The binder covers an exposed strand edge of Clostridium flagellin, along with the largely hydrophobic surface between that strand and the neighboring helices. A 70-residue minibinder, it pairs its first strand with that edge and lays its first helix alongside.

Target sequence: MMINETTNLSASITLKDATGADVTVAYVSTSLDGGTQNFNIALSVQNKTLLDTVGATNIAGETAAQQYTEFETAVKSRAKELGYVIFA

Starting design: SNLSPAERTIRAQMLLFDLLRKMTLEFLAHPPTGAFVEVSTDEKGKVTIIAKNFDTSTYRADIAEIKALQ

Backbone model:
Amino acid sequence: MMINETTNLSASITLKDATGADVTVAYVSTSLDGGTQNFNIALSVQNKTLLDTVGATNIAGETAAQQYTEFETAVKSRAKELGYVIFA
Amino acid sequence: SNLSPAERTIRAQMLLFDLLRKMTLEFLAHPPTGAFVEVSTDEKGKVTIIAKNFDTSTYRADIAEIKALQ
């Protein structure tokens, strides 16, 4: 028997607003299917004004680019576990 | 230089992921209002790019290279 695995990863990219609270500025998501090795990656902007703010970070001190990089690393790691040859 | 269909699919997916990284970093640095981008492949390796309020014209050569492998 062959067990085919699929998974979905998603994250909210966050930045601090004027009150010092984290707000979602973008969503990023992916779906992975080890059987087909296809993928999709979707990104949508939720707060352009905050994203345009130079030097903006979330409470943890991460920029939007740093948060995307963390998400990308997680996608590559999960795809490698599923047997995706492009990340082996 | 002679790639099998499977090797072409793998190469296209690698290029697509690199393109997605470039687009995402520009997108986050200069976000258009209400912008949305989705990049996907199907089981045959066909690439689909759906963009709303995001001009992909600067990536035209990259997109053409990927589609030529299909």
């Amino acid at each position: 028997m062959m067990i085919n695995e699929t998974t979905n990863l998603s994250a909210s990219i966050t930045l601090k607003d004027a009150t010092g609270a984290d707000v979602t500025v973008a969503y990023v998501s992916t779906s992975l299917d080890g059987g087909t090795q296809n993928f999709n990656i979707a990104l949508s902007v939720q707060n352009k004004t905050l994203l345009d703010t130079v030097g903006a970070t979330n409470i943890a001190g991460e920029t939007a680019a740093q948060q995307y990089t963390e998400f990308e690393t997680a996608v590559k790691s999960r795809a490698k576990e599923l047997g995706y040859v492009i990340f082996a | 230089s002679n790639l099998s269909p499977a090797e072409r699919t793998i190469r296209a997916q690698m290029l697509l992921f690199d393109l997605l990284r470039k687009m995402t970093l520009e997108f986050l640095a200069h976000p258009p209002t209400g912008a949305f981008v989705e990049v996907s492949t199907d089981e045959k390796g066909k690439v689909t790019i759906i963009a709303k309020n995001f001009d992909t014209s600067t990536y035209r050569a990259d997109i053409a290279e990927i589609k030529a492998l299909q």

All structures and outcomes here are computed, so they reflect a model's estimate of binding rather than a measurement. Each round edits the running best, beginning with the starting design, and edits carry forward only when the result ranks better.

## Round 1: L20F

Problem: What does a larger, aromatic side chain do midway along the binder's helix?

Solution: L20F ranks far better and becomes the running best. Leucine touches only the target's Ile41, while phenylalanine also reaches Ala42, Leu43 and Tyr68. The ring probably fills a hydrophobic space between the target's strand and helix.

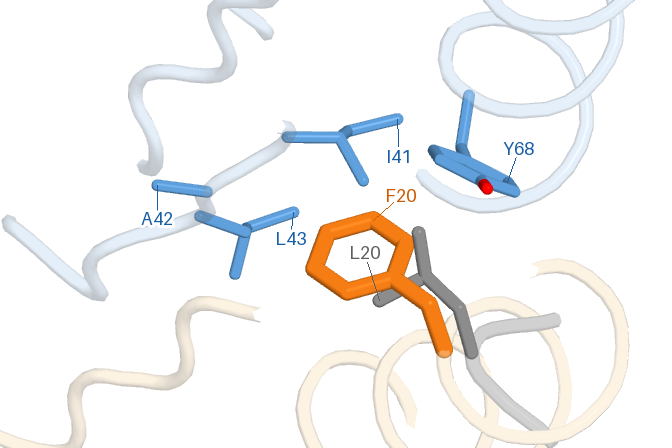
L20F, with the old side chain in gray, the new one in orange, and target residues Ile41, Ala42, Leu43 and Tyr68 in blue. These views use one predicted model apiece and draw its polar contacts as dashes; the text follows the consensus of the predictions, so the two can differ.

## Round 2: F17A

Problem: One helical turn earlier, what happens when phenylalanine becomes alanine?

Solution: F17A is predicted to diminish binding sharply. The ring nestles among the target's Phe39, Glu72, Val75, Lys76 and Phe87. Alanine retains only Phe87, likely leaving a cavity.

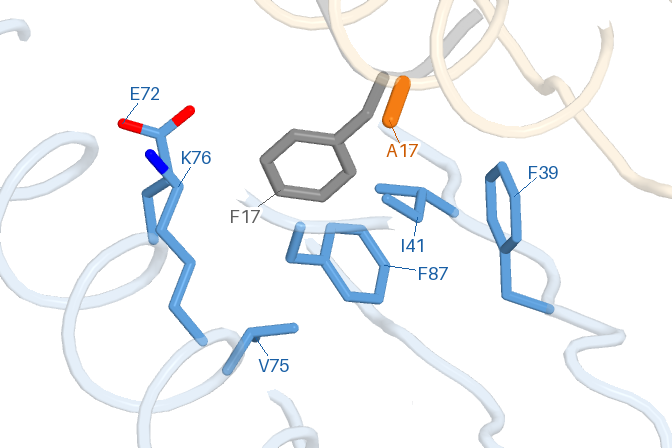
F17A among target residues Phe39, Glu72, Val75, Lys76 and Phe87.

## Round 3: V39E

Problem: How does glutamate compare with valine in the binder's strand?

Solution: With V39E, the modelled interface deteriorates badly. The backbone hydrogen bond to the target's Ile41 survives, so the contacts don't explain the drop. Placing a charge beside hydrophobic side chains may be the cost.

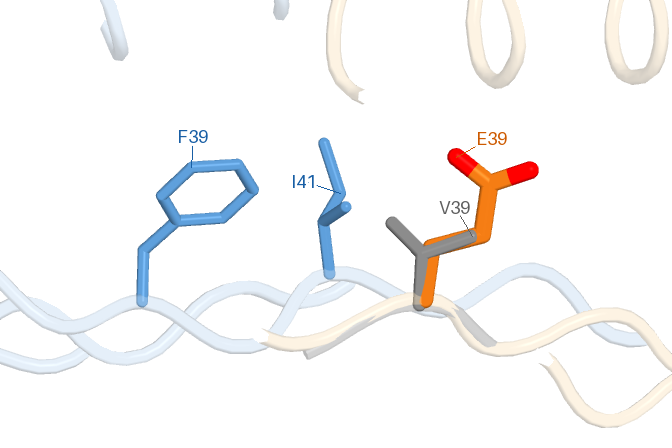
V39E beside target residues Phe39 and Ile41.

## Round 4: R21E

Problem: What follows from reversing a charge on the binder's helix?

Solution: R21E ranks about the same. Arginine forms a salt bridge with the target's Glu72 but sits near its positive Lys76. Glutamate loses both interactions and brings a like charge to Glu72, suggesting that charge matters little here.

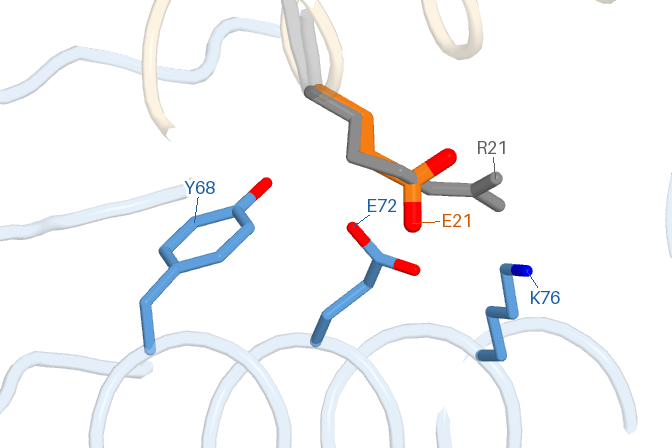
R21E with target residues Tyr68, Glu72 and Lys76.

## Round 5: F20A

Problem: How does alanine fare in place of the binder's Phe20?

Solution: F20A is expected to reduce affinity. Alanine still meets the target's Ile41 but falls short of Ala42, Leu43 and Tyr68, consistent with the ring filling space there.

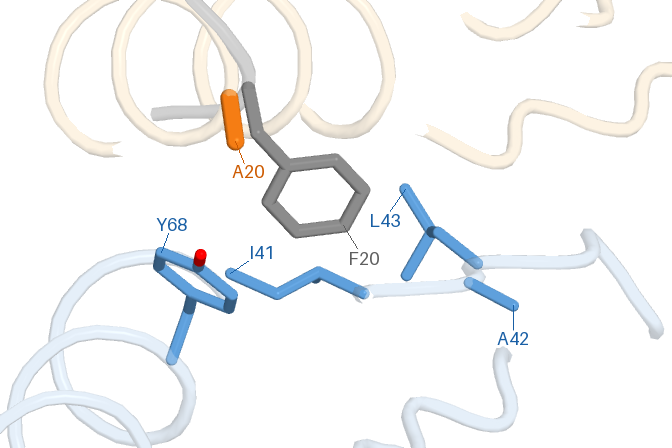
F20A facing target residues Ile41, Ala42, Leu43 and Tyr68.

## Round 6: F20Q

Problem: What about glutamine, longer than alanine and polar, at the same position?

Solution: F20Q ranks worse than the running best. Like leucine and alanine, glutamine reaches only the target's Ile41. A flexible chain apparently cannot replace a broad aromatic face.

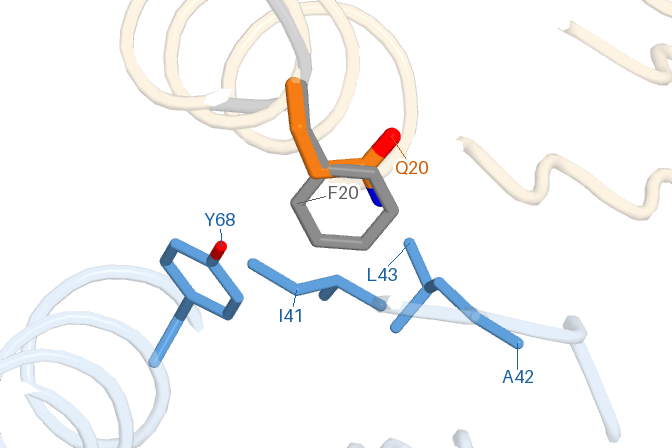
F20Q with target residues Ile41, Ala42, Leu43 and Tyr68.

## Round 7: M14G

Problem: What if Met14, in the binder's helix, loses its side chain?

Solution: Predicted binding is essentially unchanged by M14G. Methionine rests against Ile86 in a target loop, which glycine only grazes, so that contact seems to contribute little.

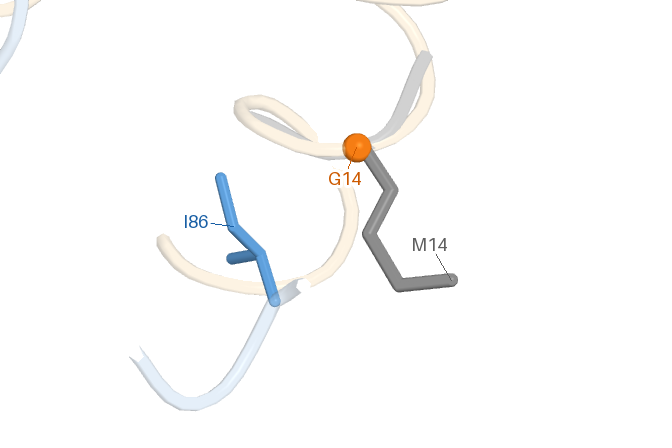
M14G next to target residue Ile86.

## Round 8: R21H

Problem: How does histidine compare with the binder's Arg21?

Solution: R21H is expected neither to help nor to hurt. A hydrogen bond to the target's Glu72 replaces the salt bridge, another sign that the charge pair is dispensable.

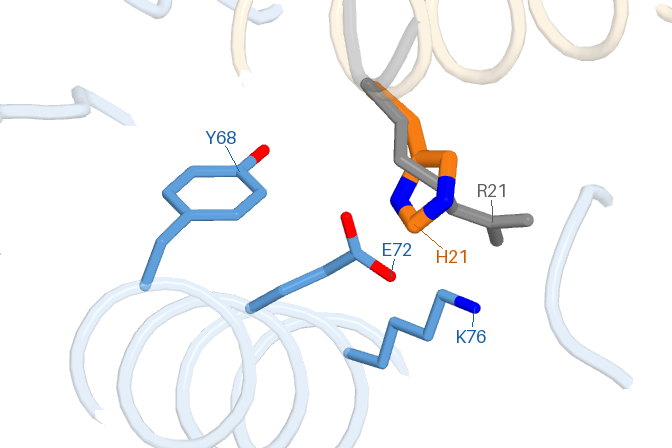
R21H near target residues Tyr68, Glu72 and Lys76.

## Round 9: F17L, V39T, T41Y

Problem: What happens when a leucine in the helix accompanies two strand edits?

Solution: Together, F17L, V39T and T41Y rank far worse. Leucine keeps the target's Lys76 and Phe87 but loses Phe39, Glu72 and Val75, while both strand positions hold their backbone hydrogen bonds. The missing ring is a plausible cause, given F17A, though the edits' effects cannot be separated.

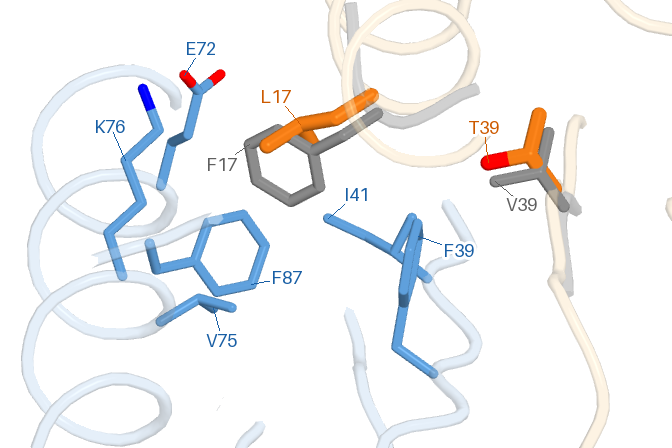
F17L and V39T with target residues Phe39, Ile41, Glu72, Val75, Lys76 and Phe87.

## Round 10: F17D, V37T, T41S

Problem: How do small polar residues fare across the binder's helix and strand?

Solution: F17D, V37T and T41S are expected to reduce affinity greatly. Aspartate gains a salt bridge to the target's Lys76, but sits near the negative Glu72 and gives up Phe39 and Val75. Strand pairing persists. The pocket probably prefers a hydrophobic ring, although the other edits may contribute.

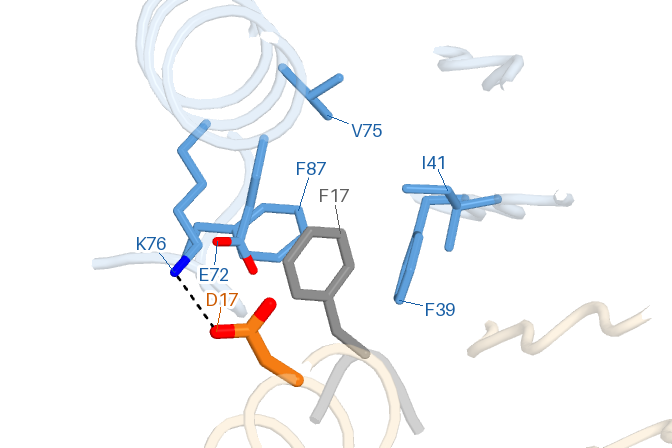
F17D among target residues Phe39, Glu72, Val75, Lys76 and Phe87.

## Round 11: L28M, P31Y, T41Y

Problem: What comes of editing the binder's helix end, loop and strand at once?

Solution: The modelled interface holds about level with L28M, P31Y and T41Y. Methionine keeps the target's Leu51 but loses Ile13 and Ala64, and the binder's Tyr31 only brushes the target's Val45 and Lys48. New hydrogen bonds from the binder's Thr33 and Gly34 to the target backbone may compensate.

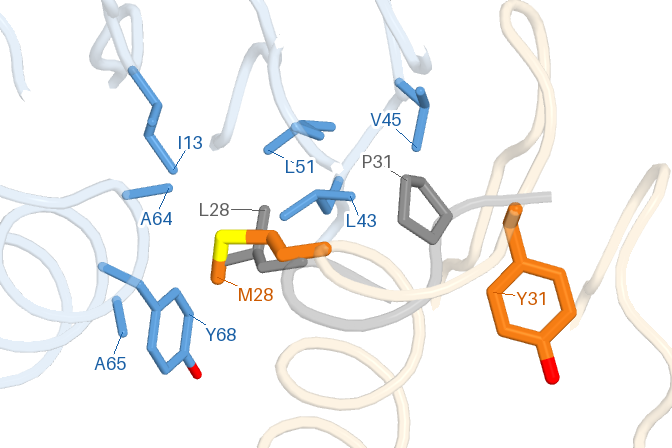
L28M and P31Y with target residues including Ile13, Val45, Leu51 and Ala64.

## Round 12: M14Y

Problem: What does a bulky aromatic do in place of the binder's Met14?

Solution: M14Y leaves the ranking much as it was. Tyrosine, like glycine, makes only glancing contact with the target's Ile86, so this position appears tolerant of size.

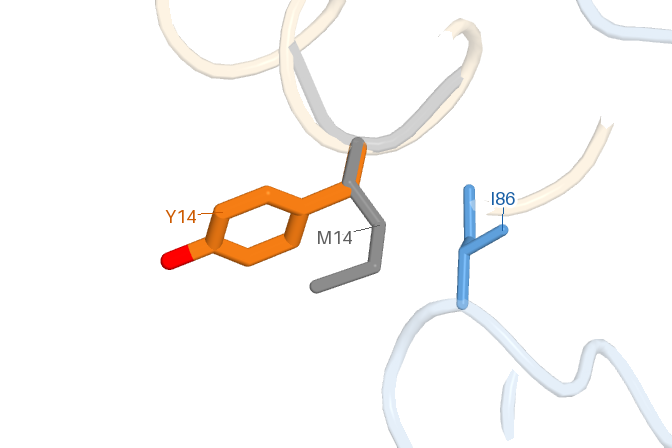
M14Y beside target residue Ile86.

## Round 13: T24S

Problem: What is the effect of removing a methyl group from Thr24 in the binder's helix?

Solution: T24S is expected to enhance affinity and joins the running best. Serine keeps the target's Tyr68 and lets go of Leu43. Meanwhile, the binder's Leu25 now reaches that tyrosine and its Leu28 reaches that leucine. The smaller residue may let its neighbors settle closer.

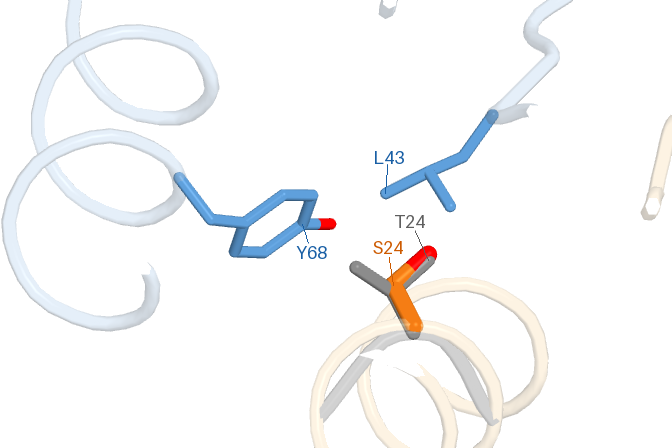
T24S with target residues Leu43 and Tyr68.

## Round 14: P31L

Problem: How does leucine compare with proline in the loop after the binder's helix?

Solution: P31L is expected to hurt considerably. Proline tucks against the target's Val45, Lys48, Leu51 and Asp52, with a backbone hydrogen bond to Lys48, whereas leucine merely skims Val45 and Lys48. Yet P31Y loses the same contacts in round 11 with no net penalty, so either its companion edits compensate or these contacts are not the whole explanation.

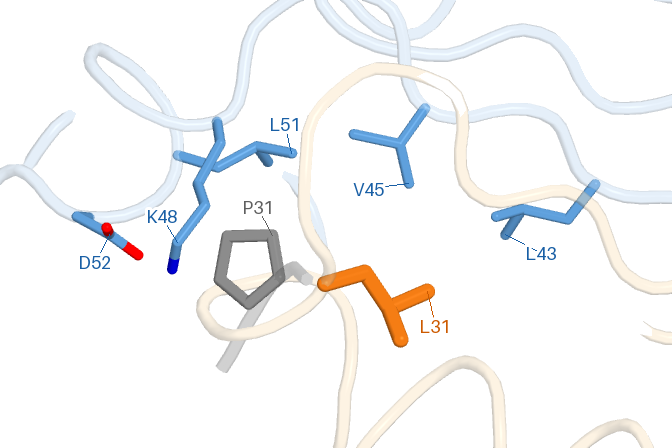
P31L near target residues Val45, Lys48, Leu51 and Asp52.

## Round 15: S40Y

Problem: What happens when a serine in the binder's strand becomes tyrosine?

Solution: S40Y makes no appreciable difference to predicted binding. Both side chains lie against the target's Asn40, and the ring finds no additional partner.

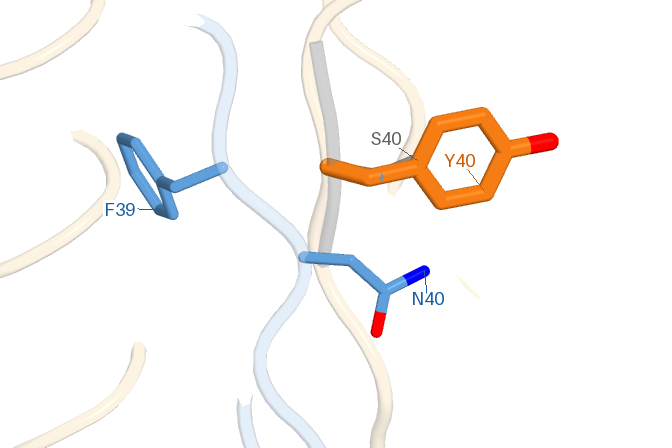
S40Y alongside target residues Phe39 and Asn40.

## Round 16: A35Q

Problem: How does glutamine fare just before the binder's strand?

Solution: The modelled interface deteriorates with A35Q. The backbone hydrogen bond to the target's Val45 remains, but alanine's close fit against that valine disappears. A small nonpolar residue seems better suited here.

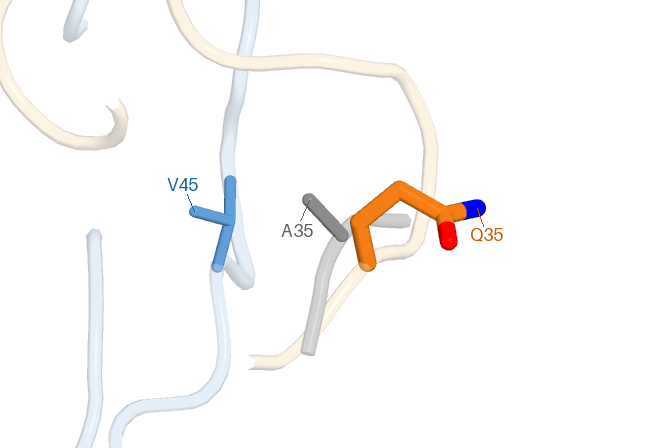
A35Q next to target residue Val45.

## Round 17: F20L, R21N, S24M

Problem: What do three neighboring edits on the binder's helix do together?

Solution: F20L, R21N and S24M are predicted to diminish binding substantially. Leucine loses the target's Ala42, Leu43 and Tyr68, even as asparagine hydrogen-bonds to Tyr68 and Glu72 and methionine reaches Ile41 and Leu43. Round 1 suggests that losing the ring is costly, but the other edits' shares are unknown.

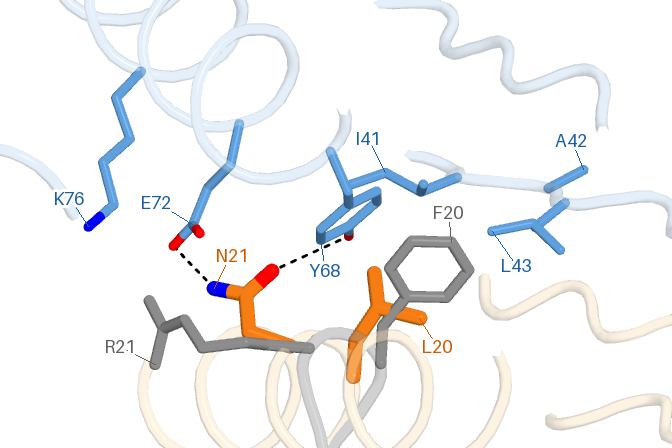
F20L and R21N with target residues Ile41, Ala42, Leu43, Tyr68, Glu72 and Lys76.

## Round 18: T9R, F27I, T33E

Problem: What results from adding charges to the binder's helix and loop while swapping a helix phenylalanine for isoleucine?

Solution: T9R, F27I and T33E are predicted to boost binding, and all enter the running best. Arginine hydrogen-bonds to the backbone of the target's Thr36, where threonine has no lasting contact. Isoleucine keeps the target's Leu43 but loses Val45. Glutamate lies against the target's Lys48, previously only grazed, perhaps helped by their opposite charges. No single edit can take the credit.

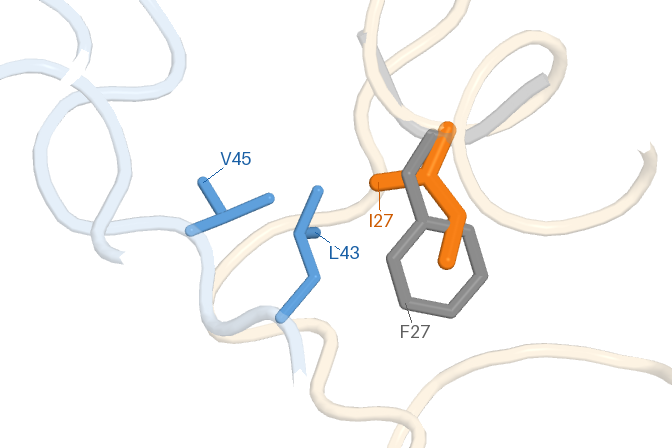
F27I beside target residues Leu43 and Val45.

## Round 19: L16R

Problem: How does arginine compare with Leu16 in the binder's helix?

Solution: L16R ranks worse. Leucine sits against the target's Phe39, which arginine hardly contacts. The binder's strand also loses hydrogen bonds, from its Glu38 to the target's Asn40 and from its Thr41 to the backbone of Phe39. Hydrophobic contact here may steady the nearby strand pairing.

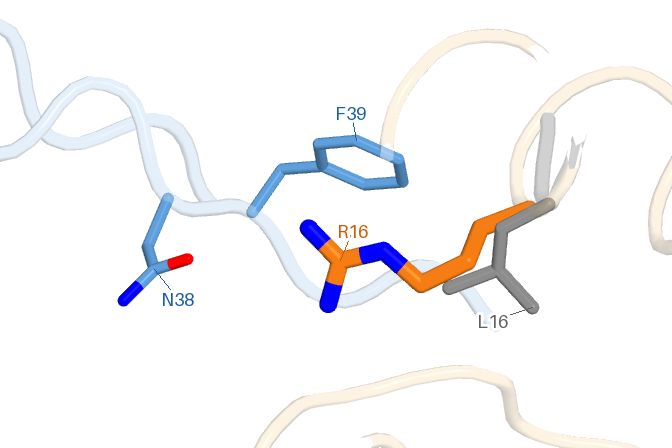
L16R near target residues Asn38 and Phe39.

## The overall best

The design from round 18 carries T9R, L20F, T24S, F27I and T33E. It ranks far better than the start, and its interface is predicted with confidence.

Final sequence: SNLSPAERRIRAQMLLFDLFRKMSLEILAHPPEGAFVEVSTDEKGKVTIIAKNFDTSTYRADIAEIKALQ

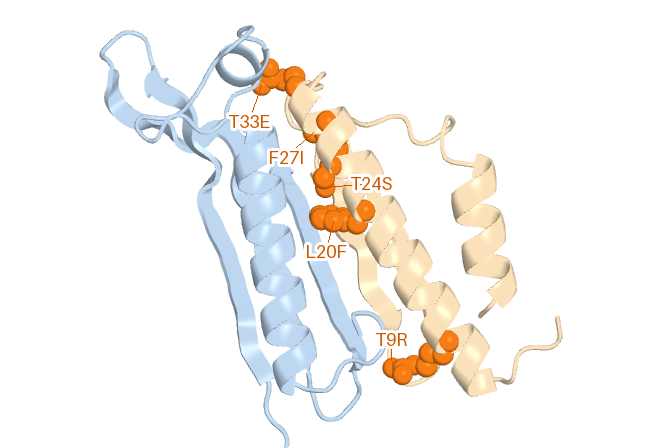
The final complex, with the target in pale blue, the binder in pale orange, and side chains that differ from the start as orange spheres.

## What this target wants

The predictions favor a binder helix with phenylalanines at positions 17 and 20, set between the target's strand and helix. Around them, they prefer leucine over arginine at 16 and a small serine at 24. In the binder's loop, proline is the safest choice at 31, and alanine beats glutamine at 35. Arg9, Ile27 and Glu33 are favored as a set.

The binder's strand pairs with the target backbone through positions 37, 39 and 41, but side chains still matter, with valine strongly preferred over glutamate at 39. Binder positions 14, 21 and 40 tolerate the substitutions tried. Above all, the predictions argue against shrinking either central phenylalanine, putting leucine at 31, or bringing charge against the target's hydrophobic Phe39 and Ile41.